Designing a minibinder against OARD1

The target is the ADP-ribose glycohydrolase OARD1.

Target sequence: MSKEPKSQLGENEDRDDGEVVGGKLKYVKGDLFSCPATDALAHCISEDCRMGAGIAVLFKKKYGGVDELLAQKKQPGECAVLKRSDRFVYYLITKKKYSHKPTYQTLRQSLEAMKAHCLDNGVTGLSMPRIGCGLDRLSWDKVSVMIEEVFQNTDVAITVYVL

Starting binder: MVVRLRRLSDDRLIIIIDGEIKLPFDFHRTTIYEARGYTIKLEPYIDDRGNREVIVIITDSEGNQNAFLLDADADEYENQ

Predicted starting complex, target first:
């Protein structure tokens, strides 16, 4: 099992089976849209809500709502939301136009906005892809740490889907 | 990867990937091609405003996917 070391962390061993080191995120190989129907979903888009490339295309196909999202007038660093089939779908607004790239700062700000909505609305499960990566070119090593830091003191269970 | 569309008639299109892979497409049905180690799914889509688009999903041999929307009402369209 885990060979890890030591100790700054806490001591040795057999902790309660609770999450310990780096454990806020669970990884599942599979289709994000097969996640439990009770989980909220999240992904990143631009303020113009174009959703013309990447996984955002699949969100547009499944949930529509472009005019509803535009009417929320969210800016980079904020989070738009749709409610579909009794669950929330979060749209992290991380850049102004579809052809721009996000920054880690705008991603963190939008994650904080999403966390606030989750806590205010009783969301306990949240499923997402490796946000910020791929076309947006952020490093998952850094993004995953950021997600863990933002959600570390919450009861929100986060699952990251990879194909 | 650059994905382009050229419209031949109202419902007949050609999808072009990186200038090399050229795939005929009929807007009435989903079509799956395999070319150059990719699996390429072309799916017709009509958005909430009635705009016609093609969803292009490209899966490589390792299972990585990219997805693109192309404007199917344009004579030519490019997405990257």
């Amino acid at each position: 099992m885990s060979k890890e070391p030591k100790s700054q962390l806490g001591e040795n061993e057999d902790r309660d089976d609770g999450e310990v080191v780096g454990g806020k995120l669970k990884y599942v190989k599979g289709d994000l849209f097969s996640c439990p129907a009770t989980d909220a979903l999240a992904h990143c888009i631009s303020e113009d809500c174009r959703m013309g490339a990447g996984i955002a295309v699949l969100f547009k196909k499944k949930y529509g709502g472009v005019d509803e999202l535009l009417a929320q007038k969210k800016q980079p660093g904020e989070c738009a939301v749709l409610k579909r089939s009794d669950r929330f779908v979060y749209y992290l607004i991380t850049k102004k136009k579809y052809s721009h790239k996000p920054t880690y700062q705008t991603l963190r700000q939008s994650l904080e906005a999403m966390k606030a909505h989750c806590l205010d609305n009783g969301v306990t499960g949240l499923s997402m892809p490796r946000i910020g990566c791929g076309l947006d070119r952020l490093s998952w090593d850094k993004v995953s740490v950021m997600i863990e830091e933002v959600f570390q003191n919450t009861d929100v269970a986060i699952t990251v889907y990879v194909l | 990867m650059v994905v382009r569309l050229r419209r031949l008639s109202d419902d007949r299109l050609i999808i072009i990937i990186d200038g090399e892979i050229k795939l005929p497409f009929d807007f009435h049905r989903t079509t799956i091609y395999e070319a150059r180690g990719y699996t390429i799914k072309l799916e017709p889509y009509i958005d909430d405003r009635g705009n016609r688009e093609v969803i292009v999903i490209i899966t490589d041999s390792e299972g990585n996917q990219n997805a693109f929307l192309l404007d199917a009402d344009a004579d030519e369209y490019e997405n990257q």

All structures and binding changes here are computed predictions, not lab measurements.

1. Is the E43W/N79L variant worth synthesizing for tighter binding? Result: No, it is predicted to bind far worse. In the starting binder, Glu43 forms a salt bridge with target Lys61, and Asn79 hydrogen-bonds to the backbone of target Gly52. Both mutations replace polar side chains with hydrophobic ones, but the variant cannot be placed reliably on the target, so its contacts are unknown. The starting design remains the incumbent.

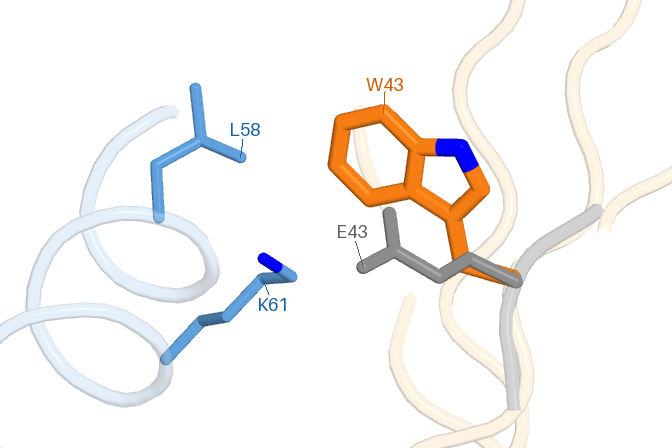
E43W, with the old side chain in gray, the new one in orange, and target Leu58 and Lys61 in blue. The close-ups each come from a single predicted structure, whose polar contacts are dashed; the text counts only contacts that most of the models share.

2. How does A67M compare with the incumbent? Result: It is predicted to outperform it. Binder Ala67 makes a backbone hydrogen bond with target Gly54 and rests against Gly54 and Val57. Methionine keeps these contacts and also reaches target Ile55 and Leu58, plausibly covering more hydrophobic surface. Elsewhere, binder Asp47 gains a salt bridge with target Lys60. A67M is carried forward.

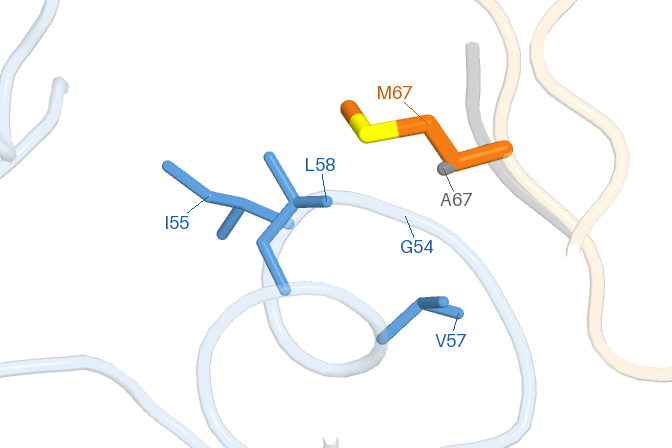
A67M beside target Gly54, Ile55, Val57 and Leu58.

3. If we swap in F68M and L69F, does the binder hold on any differently? Result: Yes, its predicted hold weakens. Binder position 68 only grazes the target either way. At 69, phenylalanine still meets target Val57 and Lys60 but loses leucine's packing and backbone hydrogen bond with Gly52. The backbone bond between binder Met67 and target Gly54 goes too, suggesting that the strand has shifted. The incumbent stays.

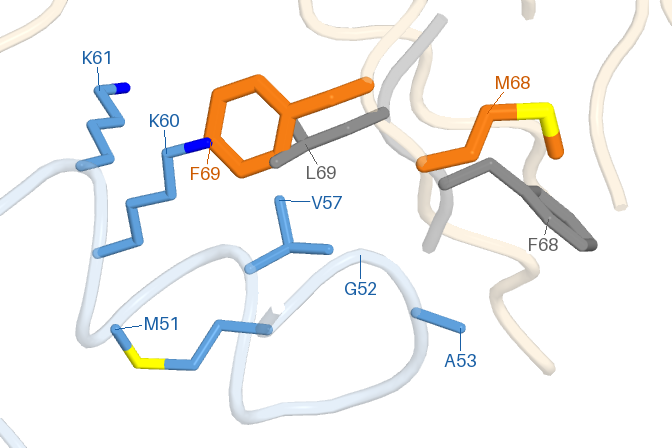
L69F and F68M near target Gly52, Ala53, Val57 and Lys60.

4. What do Y45F and N79Q do to affinity? Result: They raise predicted affinity substantially. Without its hydroxyl, binder residue 45 gives up a hydrogen bond to the backbone of target Lys60, but its ring still lies against Lys61. At binder position 79, the longer glutamine trades a hydrogen bond to target Gly52 for one to Arg50, while resting against Gly52. Either mutation could drive the gain, and both join the incumbent.

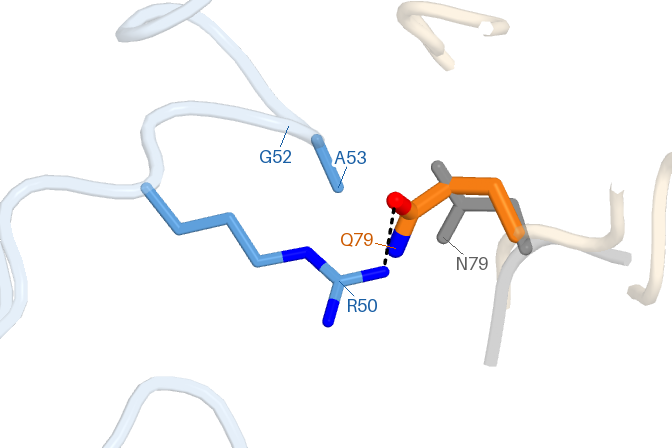
N79Q with target Arg50, Gly52 and Ala53.

5. What is the effect of M67F, L69Y and Q80L on binding? Result: Negative, and strongly so in the prediction. Binder Phe67 keeps methionine's contacts, and position 80 still only brushes target Ala53. Binder Tyr69 keeps leucine's contacts and adds a hydrogen bond to the backbone of target Lys61. These contacts do not explain the drop, and none of the mutations is kept.

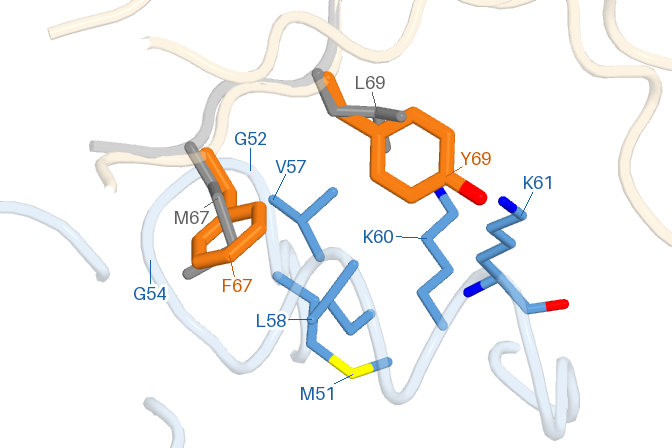
M67F and L69Y near target Gly52, Gly54, Val57, Leu58, Lys60 and Lys61.

6. Is M67A/D73N/Q79V worth making if the goal is tighter binding? Result: Probably not, as predicted binding looks unchanged. Binder Ala67 keeps the backbone bond to target Gly54, but its packing shrinks to Val57 alone. Binder Val79 cannot make glutamine's hydrogen bond to target Arg50, and position 73 has no lasting contact either way. Binder Gln65 picks up target Leu163, which might offset some of the loss. The incumbent stands.

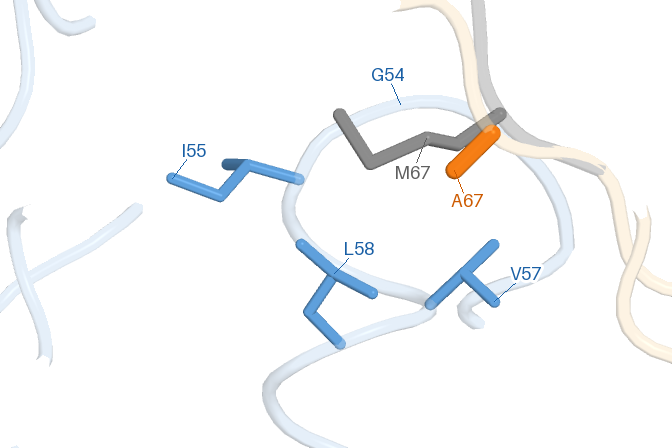
M67A alongside target Gly54, Ile55, Val57 and Leu58.

7. How does L69Y alone fare against the incumbent? Result: It is predicted to underperform by a wide margin. The tyrosine retains leucine's contacts with target Gly52, Val57 and Lys60 and adds hydrogen bonds to the backbones of Val57 and Lys61, so lost contacts are not the explanation. A large, rigid ring may simply fit poorly here. This mutation could account for trial 5 by itself, and it is dropped.

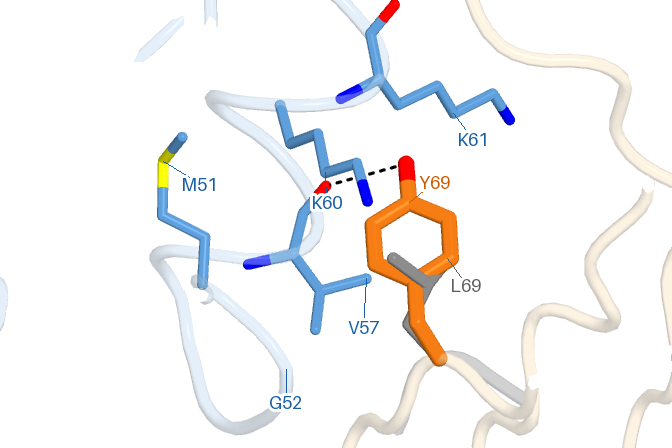
L69Y among target Met51, Gly52, Val57, Lys60 and Lys61.

8. Do T59V, M67I and Q79V change the binder's grip? Result: Not really, the modelled grip is about the same. Binder Ile67 covers target Gly54, Val57 and Leu58 as methionine does, and position 59 makes no lasting contact before or after. Binder Val79 lets go of target Arg50 and Gly52, while binder Gln65 again meets target Leu163. The incumbent is retained.

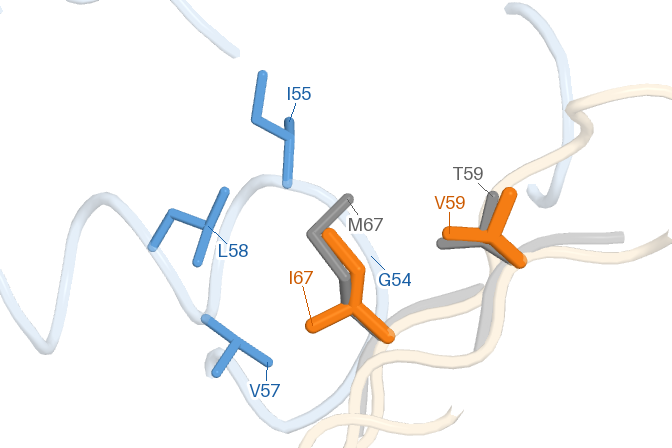
M67I and T59V with target Gly54, Ile55, Val57 and Leu58.

9. What does the pair M67A/Q79V do to affinity? Result: Nothing meaningful, as predicted affinity holds steady. As in trial 6, binder residue 67 loses its packing against target Gly54 and Leu58, and residue 79 loses its bond to target Arg50. The contacts do not explain why this costs so little after trial 2. Methionine may matter less in this background, or valine may compensate. The incumbent is unchanged.

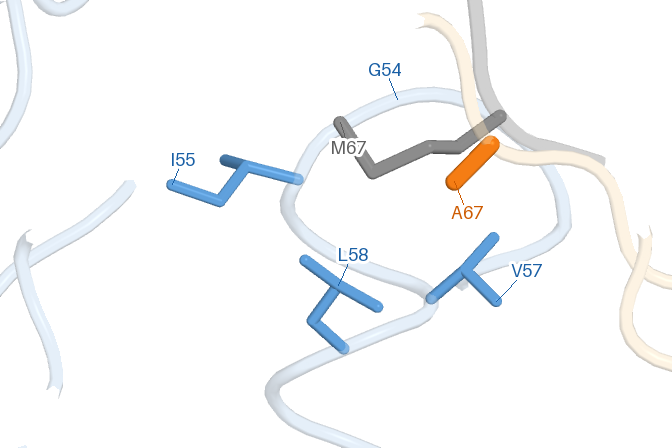
M67A facing target Gly54, Ile55, Val57 and Leu58.

10. How do E53Y and M67A affect binding? Result: Negatively, according to the prediction. Binder Glu53 forms a salt bridge with target Lys60, which the uncharged tyrosine hardly reaches. Binder Asp47 loses its bridge to the same lysine, binder Asp48 loses its hydrogen bond to target Gly65, and alanine again covers less surface. Since M67A is tolerated in trials 6 and 9, lost charge pairing is the likelier cause, though E53Y is not tested alone. Neither mutation is kept.

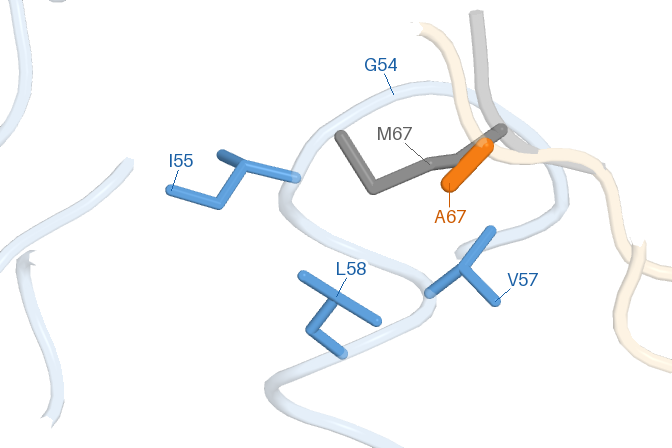
M67A next to target Gly54, Ile55, Val57 and Leu58.

11. Is L69S worth synthesizing for a tighter binder? Result: No, it is expected to bind worse. Serine preserves the backbone bond with target Gly52 and still touches Val57, but no longer reaches Lys60. Binder Met67 also loses target Val57, and binder Asp47 loses its salt bridge. Taken with the aromatic variants, this suggests that position 69 suits a medium-sized aliphatic side chain. Leucine stays.

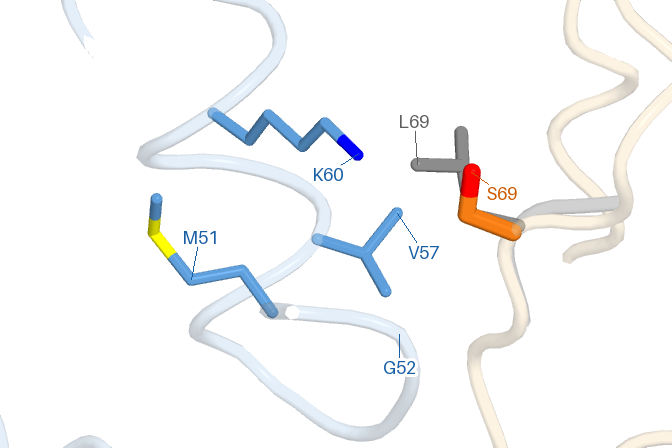
L69S beside target Met51, Gly52, Val57 and Lys60.

12. How does R49N/I57T/M67I measure up to the incumbent? Result: It is predicted to outperform it. Binder Asn49 replaces arginine's salt bridge and packing with a hydrogen bond to the same partner, target Asp67. Binder Thr57 gives up a faint touch on target Leu58, and binder Ile67 preserves methionine's contacts. Nothing here clearly explains the gain or singles out one mutation. All three are carried forward.

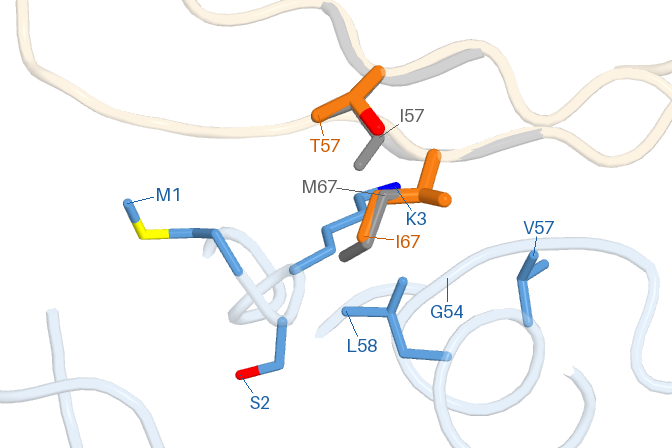
M67I and I57T, with the old binder laid onto the new pose, shown with target Met1, Ser2, Lys3, Gly54, Val57 and Leu58.

13. If we swap in E62W, does the binder hold on differently? Result: Not really, its predicted hold is much as before. Binder position 62 lies in a loop, where neither glutamate nor tryptophan keeps a contact with the target. The large ring presumably has nothing to settle against, and the mutation is not adopted.

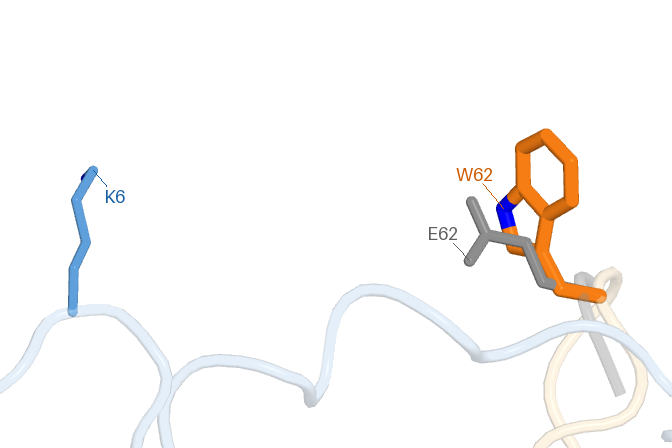
E62W shown with target Lys6.

14. What do F45W, Q65T and N66D do to affinity? Result: They lower predicted affinity. Binder Phe45 lies against target Lys60 and Lys61, whose long carbon chains can support a ring, whereas tryptophan meets only Lys61. Binder Thr65 loses a light touch on target Leu163, and position 66 has no stable contact either way. Poorer ring packing may contribute, but the mutations are not separated. The incumbent stays.

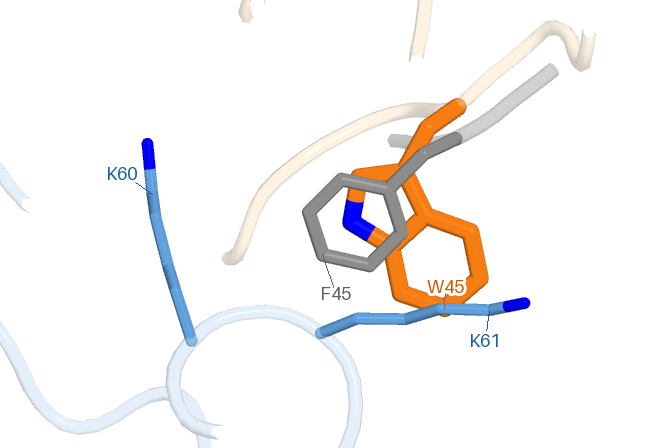
F45W with target Lys60 and Lys61.

15. What is the effect of E43Y and F45L? Result: Negative, with a large predicted loss. Binder Tyr43 touches target Lys61 but cannot replace glutamate's salt bridge. Binder Leu45 loses phenylalanine's contacts with both target lysines, and binder Asp47 no longer pairs with target Lys60. Removing charge pairing and ring packing together plausibly explains the drop. Neither mutation is kept.

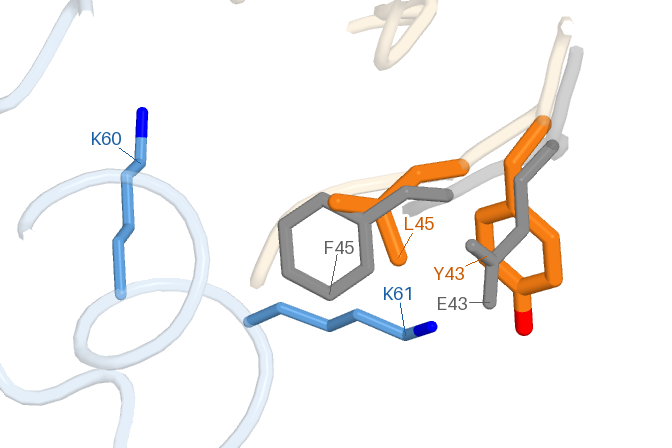
F45L and E43Y with target Lys60 and Lys61.

The best design overall comes from trial 12. It differs from the start by Y45F, R49N, I57T, A67I and N79Q, and is predicted to bind far better, with a confidently modelled interface.

Final binder: MVVRLRRLSDDRLIIIIDGEIKLPFDFHRTTIYEARGYTIKLEPFIDDNGNREVIVTITDSEGNQNIFLLDADADEYEQQ

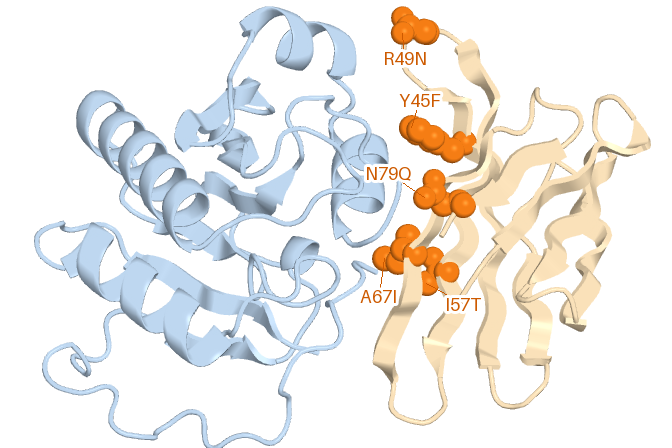
The final complex, with the target in pale blue, the binder in pale orange, and side chains that differ from the start as orange spheres.

For this target, the predictions favor a binder strand whose residues 67 and 69 make backbone hydrogen bonds with target Gly54 and Gly52 and, with binder Ile55, cover target Val57. Leucine fares best at binder position 69, where both serine and tyrosine do worse. Isoleucine or methionine at 67 extends the packing to target Leu58, although alanine is tolerated in some combinations.

Around target Lys60 and Lys61, the predictions favor acidic side chains at binder positions 43, 47 and 53, with phenylalanine at 45. Polar contacts complete the site: binder Asp48 and Asn49 bond to target Gly65 and Asp67, and binder Tyr77 and Gln79 to target Arg50, though the Gln79 bond appears dispensable. The predictions argue against aromatic replacements for the lysine-facing acids, against rings or serine at binder position 69, and against assuming that an extra hydrogen bond makes a better design.